Side-chain swaps in a minibinder against the LWR-salt protein

The target was the LWR-salt protein from Haloferacales, possibly a single domain of it: MQANYVFRVTIRIDPSEVRLDPNTFETICRLPAATPGADGWLFFQHNLWRGDVADADHMRALLTDTLGAEVIEASFSELETDAAYRAALESEIETDLSRFNADSVEAVLHQHLGSSIHIRGSEAISGDE

The starting design was an 82-residue minibinder: DEKIEKEVKYIISVFKLLFRQQVEGNSDISEEEAEEFFEEAKEEVKKLLKYYKENGLSLEDAVKKVYTVLKKDYNRFIDKLR

Modelled complex:
Amino acid sequence: MQANYVFRVTIRIDPSEVRLDPNTFETICRLPAATPGADGWLFFQHNLWRGDVADADHMRALLTDTLGAEVIEASFSELETDAAYRAALESEIETDLSRFNADSVEAVLHQHLGSSIHIRGSEAISGDE
Amino acid sequence: DEKIEKEVKYIISVFKLLFRQQVEGNSDISEEEAEEFFEEAKEEVKKLLKYYKENGLSLEDAVKKVYTVLKKDYNRFIDKLR
């Protein structure tokens, strides 16, 4: 099972001897999602709110460290996942639902990811909610 | 000159990281595929720099062209991932 947190990022490329114009470049960055229940599996709870980054400064720093290039803007695009990962994530949330301060697994997912979950291979038919 | 070559290497290194990032967490792409794409881009850059140098063209303009070429190649690579 596999999933990624997908971000749209703007990278600054600023050589010292040549002026680029523009000196920014937009792309996507994928962060592999930890197996539900493993260390770091609560990335969505700590970093995302209503389908976007909760703390812009923190996320820019995290993505800069991950890429090795200067990230000056970042926004959350989606959780790109297979069906097995989504099922495992939902199961792990349900195991201790009270820690998420929400009434249901779907409410937890919506609270942090919004409607931004994309199941690979189901693009012609939306998976569900 | 040596400063311009350093600037080209810097830009190449940034795009190398970007190509590598696209492989991580994407099971549809092998590291060999990404490396082949990136090596083709590097050969294109090498020919471009040779052309500018041999024709006495501005090496600053060559750096700007390298950036443009690498952006196009990277975007083509991204488009293939769909």

Every structure and outcome here was computed, and none was measured.

The first design combined E7A and Q22R, and predicted binding was greatly reduced. In the starting binder, both residues sat on helix 1. E7 lay against target P15 and E17 and hydrogen-bonded to the backbone of target S16 and E17, while Q22 bonded to target R30 and the I28 backbone. Alanine cannot make the glutamate's bonds, and arginine might be repelled by R30. The model could not place this variant reliably, so both explanations were guesses. The starting design remained the parent, the one on which further swaps were made.

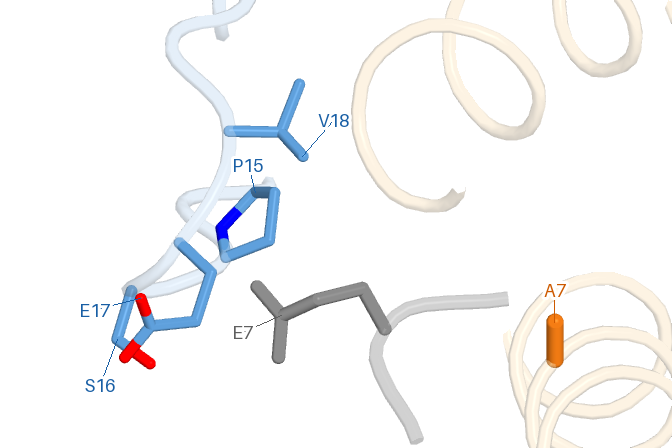
E7A laid onto the parent's pose near target P15, S16, E17 and V18, with the old side chain gray, the new one orange and target residues blue. Each close-up shows one of several predicted models, with close polar atoms joined by dashes; the text counts only contacts that most of the models share.

L17Y with V63I was expected to reduce affinity. Binder L17 had rested on target G68, whereas the tyrosine only grazed target L67. On helix 3, isoleucine kept the valine's contact with target V18. Elsewhere, binder L18 gained target L67, binder Q21 traded target C29 for T66, and binder Y74 lost its hydrogen bond to target T27. The added bulk may have nudged the helices out of position, and neither swap was kept.

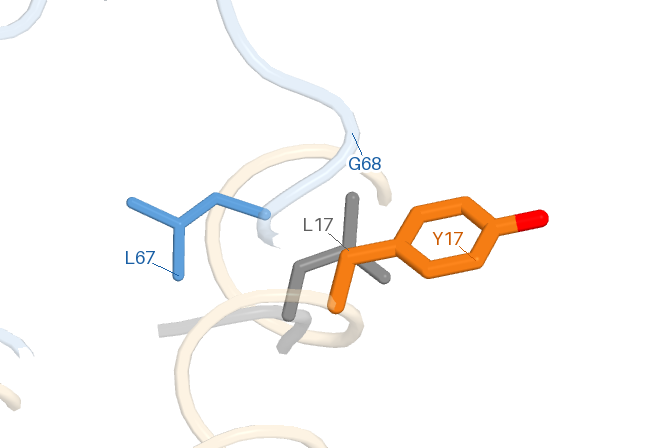
L17Y beside target L67 and G68.

With K3Y and S27D, predicted binding was essentially unchanged. The tyrosine gave up the contact that binder K3 had made with target E17. In a binder loop, the aspartate formed a hydrogen bond to target Q2, which the serine had scarcely reached. The two changes may have cancelled, or neither mattered much. The parent stayed as it was.

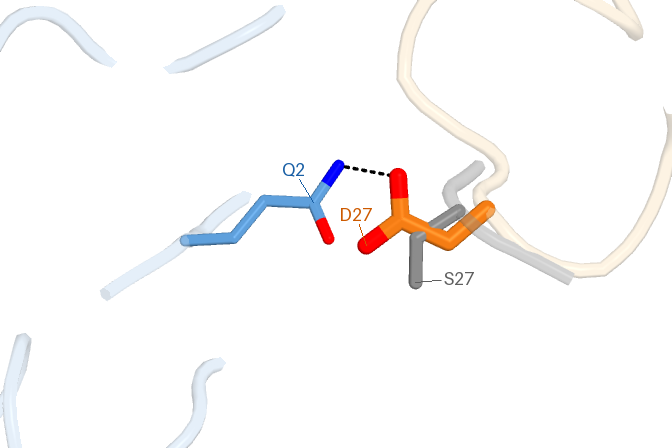
S27D next to target Q2.

Q21D and G25R together were predicted to destabilize the complex. Binder Q21 had lain against target C29 and L67 and hydrogen-bonded to the R30 backbone. Aspartate, which is shorter and has no side-chain donor, kept only L67. At binder position 25, the glycine's backbone bond to target N4 gave way to glancing arginine contacts with target R30, P32 and T66. Binder L17 also came off target G68, suggesting that this end of helix 1 had loosened. Both swaps were dropped.

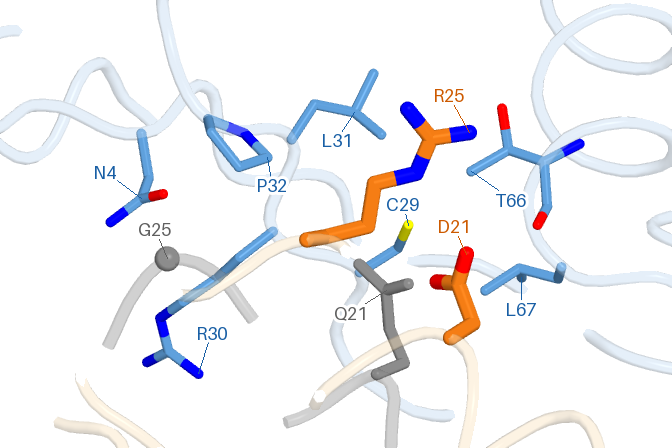
Q21D and G25R among target residues including N4, C29, R30, P32, T66 and L67.

The next pair, V63A and K71E on helix 3, was expected to hurt binding. Alanine still reached target V18, but glutamate hardly met target F25, where the lysine had packed. A lysine offers an aromatic ring a long hydrocarbon stem and a positive charge, so a carboxylate was plausibly a poorer neighbor. On helix 1, binder E7 picked up target V18, while binder Y10 lost target I13 and its bond to the D14 backbone. The parent was retained.

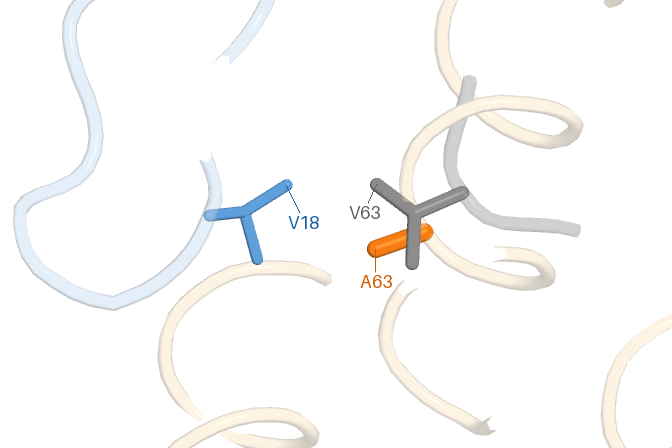
V63A beside target V18.

Swapping in Y74V and N75Q reduced predicted binding. Binder Y74 had covered target F25 and T27 and hydrogen-bonded to T27, and the much smaller valine made no lasting contact. Binder position 75 merely exchanged a faint touch on target F25 for one on E26. New hydrogen bonds, from binder Q22 to target T27 and from binder Y67 to the target P22 backbone, apparently did not make up for the missing ring and the loss of binder G25's bond to target N4. This design was set aside.

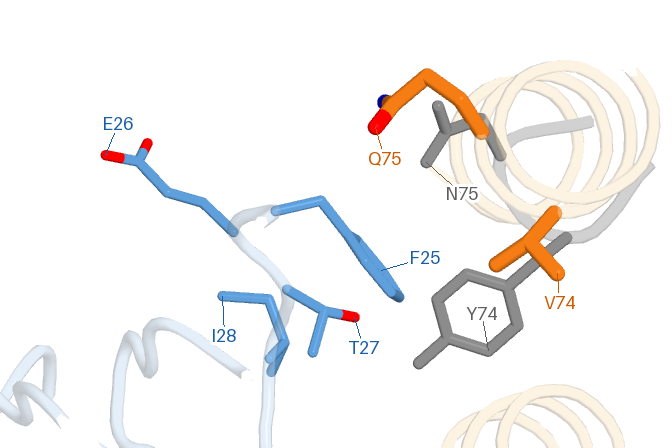
Y74V and N75Q along target F25, E26, T27 and I28.

E7L with N75W was predicted to destabilize the complex severely, and was discarded. No dependable pose emerged from which to read new contacts. Leucine could not have reproduced binder E7's hydrogen bonds to the target loop, which made it the likelier cause, since binder N75 had only brushed target F25. A clash from the large tryptophan could not be excluded.

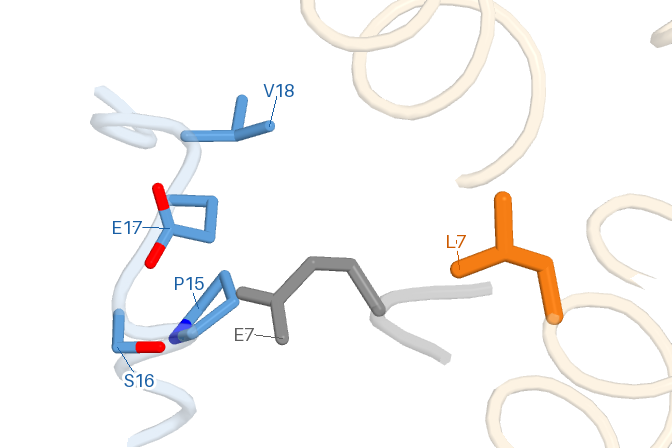
E7L laid onto the parent's pose, with target P15, S16, E17 and V18.

G25N with I78M was expected to enhance affinity. Where binder G25 had bonded through its backbone to target N4, the asparagine lay against target R30 and hydrogen-bonded to that residue's backbone. A short, neutral amide is well suited to pairing with exposed backbone on a strand. Binder M78 just reached target T27, whereas the isoleucine had had no consistent partner. The contacts pointed toward N25, but the swaps were not tested apart. Both were carried forward in the new parent.

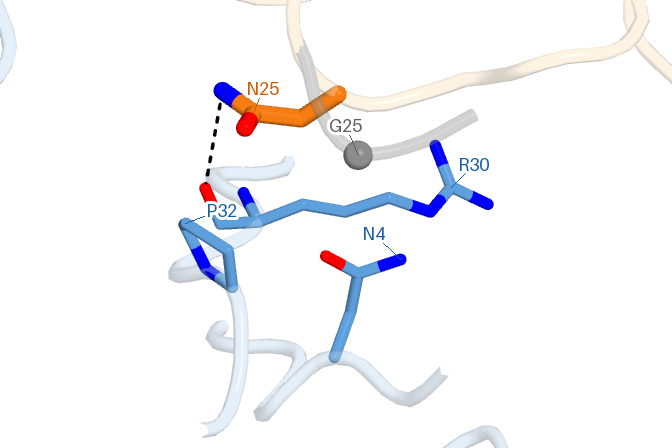
G25N with target N4, R30 and P32.

On this parent, E7A and Q21S sharply reduced predicted binding. The model again found no reliable placement. Alanine removed the glutamate that had held the target's P15 to E17 loop, and serine was probably too short to replace binder Q21 against target C29, L67 and the R30 backbone. Helix 1 may thus have been weakened at both ends. Neither swap was kept.

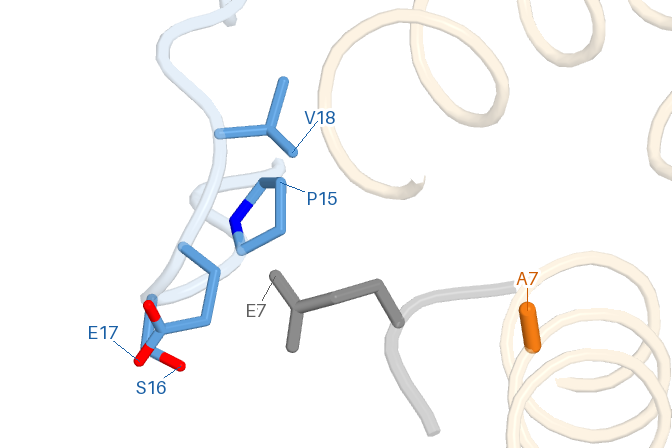
E7A superposed on the parent's pose beside target P15, S16, E17 and V18.

The design carrying N25E and Y67F was much less likely to bind, by the model. Binder E25 moved onto target P32 and gave up the asparagine's hold on R30, despite having a charge complementary to arginine. Binder F67 kept target I13 and L20 and added N23, T24 and F25. Along helix 1, binder Y10 lost its bond to target D14, binder Q21 shifted from target C29 to T66, and binder Q22 switched from the target I28 backbone to that of R30. The broader packing seemed not to offset the disturbed hydrogen bonds, and the parent stood.

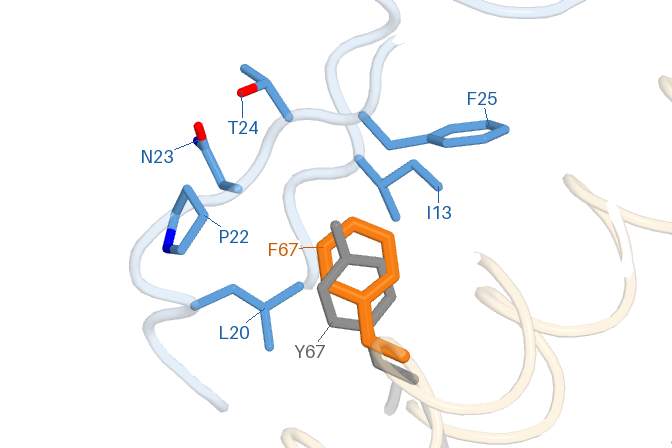
Y67F among target I13, L20, P22, N23, T24 and F25.

Q22F and L59M were expected to hurt binding badly. Binder Q22 had hydrogen-bonded to the backbone of target I28, which a phenylalanine side chain cannot do, and the ring only skimmed target R30. Binder position 59 had no persistent target contact as either residue. The lost bond was the simplest explanation, although the methionine could have affected the binder's own fold. The pair was not retained.

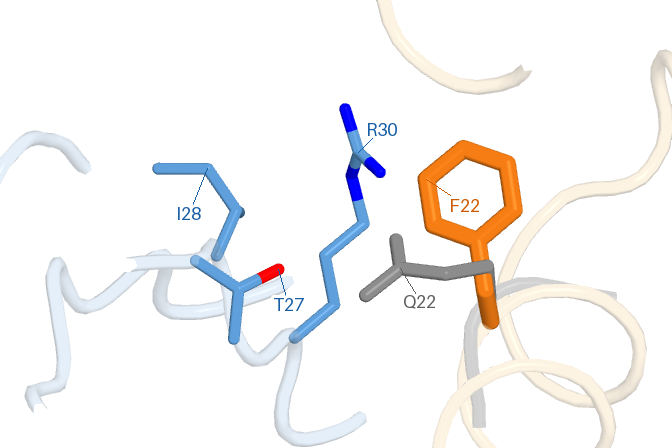
Q22F near target T27, I28 and R30.

Combining E7M with N25E was predicted to destabilize the complex greatly. The pose was too uncertain to interpret, but the swaps replaced two binder side chains that had bonded to the target backbone, E7 at S16 and E17 and N25 at R30. Methionine has roughly glutamate's reach without its carboxylate, hinting that length alone was insufficient, though N25E could also have been responsible. The parent did not change.

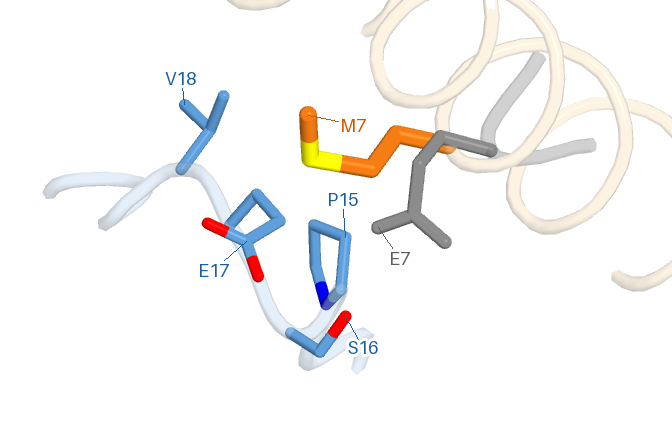
E7M with target P15, S16, E17 and V18.

With F15G and L17M, predicted binding fell steeply. Binder F15 had sat against target I13 and F25, and glycine left nothing to contact them. Glycine also tends to weaken a helix. Methionine preserved the leucine's contact with target G68, and binder L18 gained target I11, so the missing aromatic ring was the more probable cause. Both swaps were left behind.

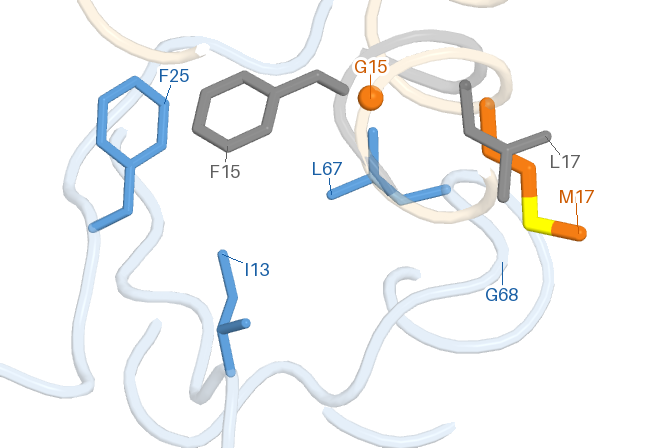
F15G and L17M with target I13, F25, L67 and G68.

F15N paired with Y67F was expected to reduce affinity by a wide margin. Like glycine, asparagine failed to engage target I13 and F25, consistent with that patch needing a large nonpolar partner. Binder F67 again spread over target I13, L20, N23, T24 and F25, and binder K71 gained a bond to the T24 backbone. As in the earlier Y67F design, however, binder Y10 lost its bond to target D14 and binder Q21 lost target C29, so Y67F may have shared the blame. This design was dropped too.

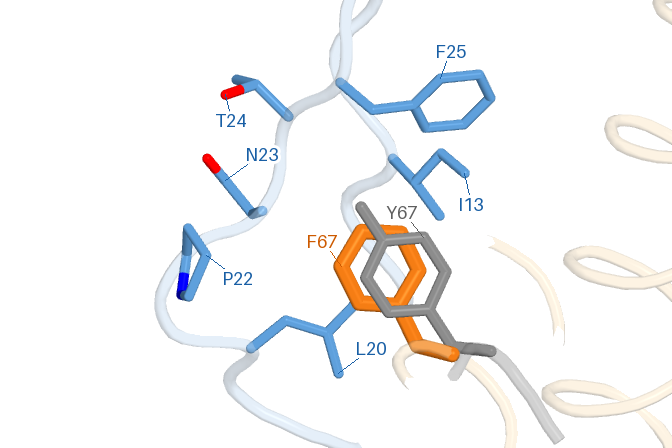
Y67F beside target I13, L20 and P22 through F25.

Q21H together with K71L improved predicted binding. Binder H21 kept the glutamine's contacts with target C29 and L67 and its bond to the R30 backbone, and also packed against R30. An imidazole can supply both a hydrogen bond and a flat surface. Binder L71 stayed on target F25, a natural partner for leucine, and binder Y67 now reached that ring as well. Either swap or both could have helped, and this design became the parent.

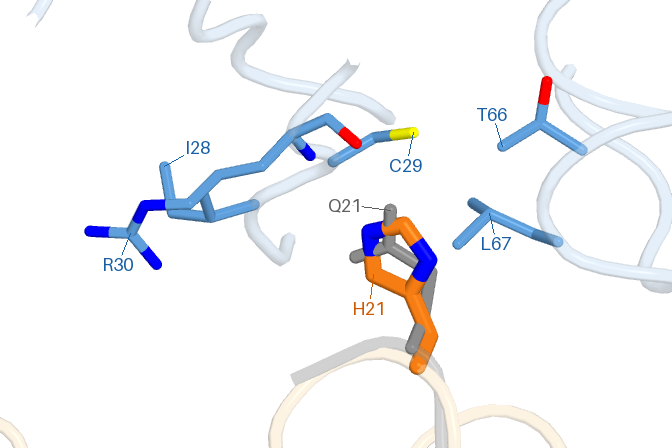
Q21H among target I28, C29, R30, T66 and L67.

L17R and K64Q left predicted binding about where it was. Binder R17 stayed against target G68 and added a hydrogen bond to its backbone. Binder Q64 left target V18, where the lysine had rested, for L20 and a bond to the D21 backbone. Meanwhile binder Y10 lost its bond to the target D14 backbone, which may have offset the gains. These swaps were not adopted.

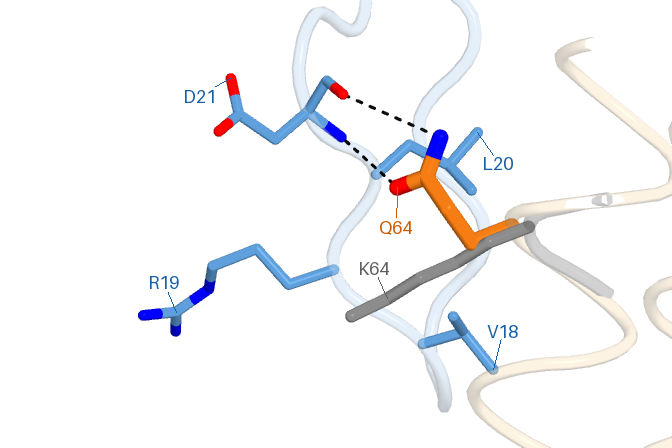
K64Q with target V18, R19, L20 and D21.

The best design overall carried Q21H, G25N, K71L and I78M. Its predicted binding was greatly improved over the start, and its interface was modelled with confidence.

Its sequence was: DEKIEKEVKYIISVFKLLFRHQVENNSDISEEEAEEFFEEAKEEVKKLLKYYKENGLSLEDAVKKVYTVLLKDYNRFMDKLR

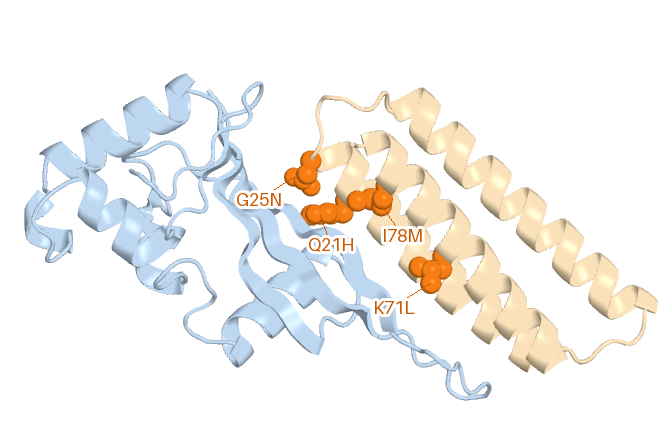
The whole final complex, with the target pale blue, the binder pale orange and the side chains changed by Q21H, G25N, K71L and I78M as orange spheres.

Against this target, the predictions favored a nonpolar center flanked by hydrogen bonds to the target backbone. The center formed around target I13 and F25. Binder F15 and Y67 touched both, binder Y10 and V14 covered I13, and binder L18, L71 and Y74 covered F25, with Y74 also bonding to target T27. Beside them, binder E60, V63 and K64 lay against target V18. On one flank, the favored binder residues were glutamate at 7, bonding to target S16, and tyrosine at 10, bonding to the target D14 backbone. On the other they were uncharged polar residues: histidine at 21 and asparagine at 25 against target R30, and glutamine at 22 on the target I28 backbone. In the final model, H21 bonded to the R30 backbone, while N25 kept only its packing.

Because the swaps came in pairs, the lessons for single binder positions remained inferences. The predictions argued most consistently against replacing E7, F15 or Q22. They also disfavored designs that shortened position 21 or 74, put a charge at 25 or an acid at 71, or removed the hydroxyl from Y67. Binder positions 3, 27 and 64 appeared more tolerant, as did 17 when given arginine, but changes there brought no predicted gain.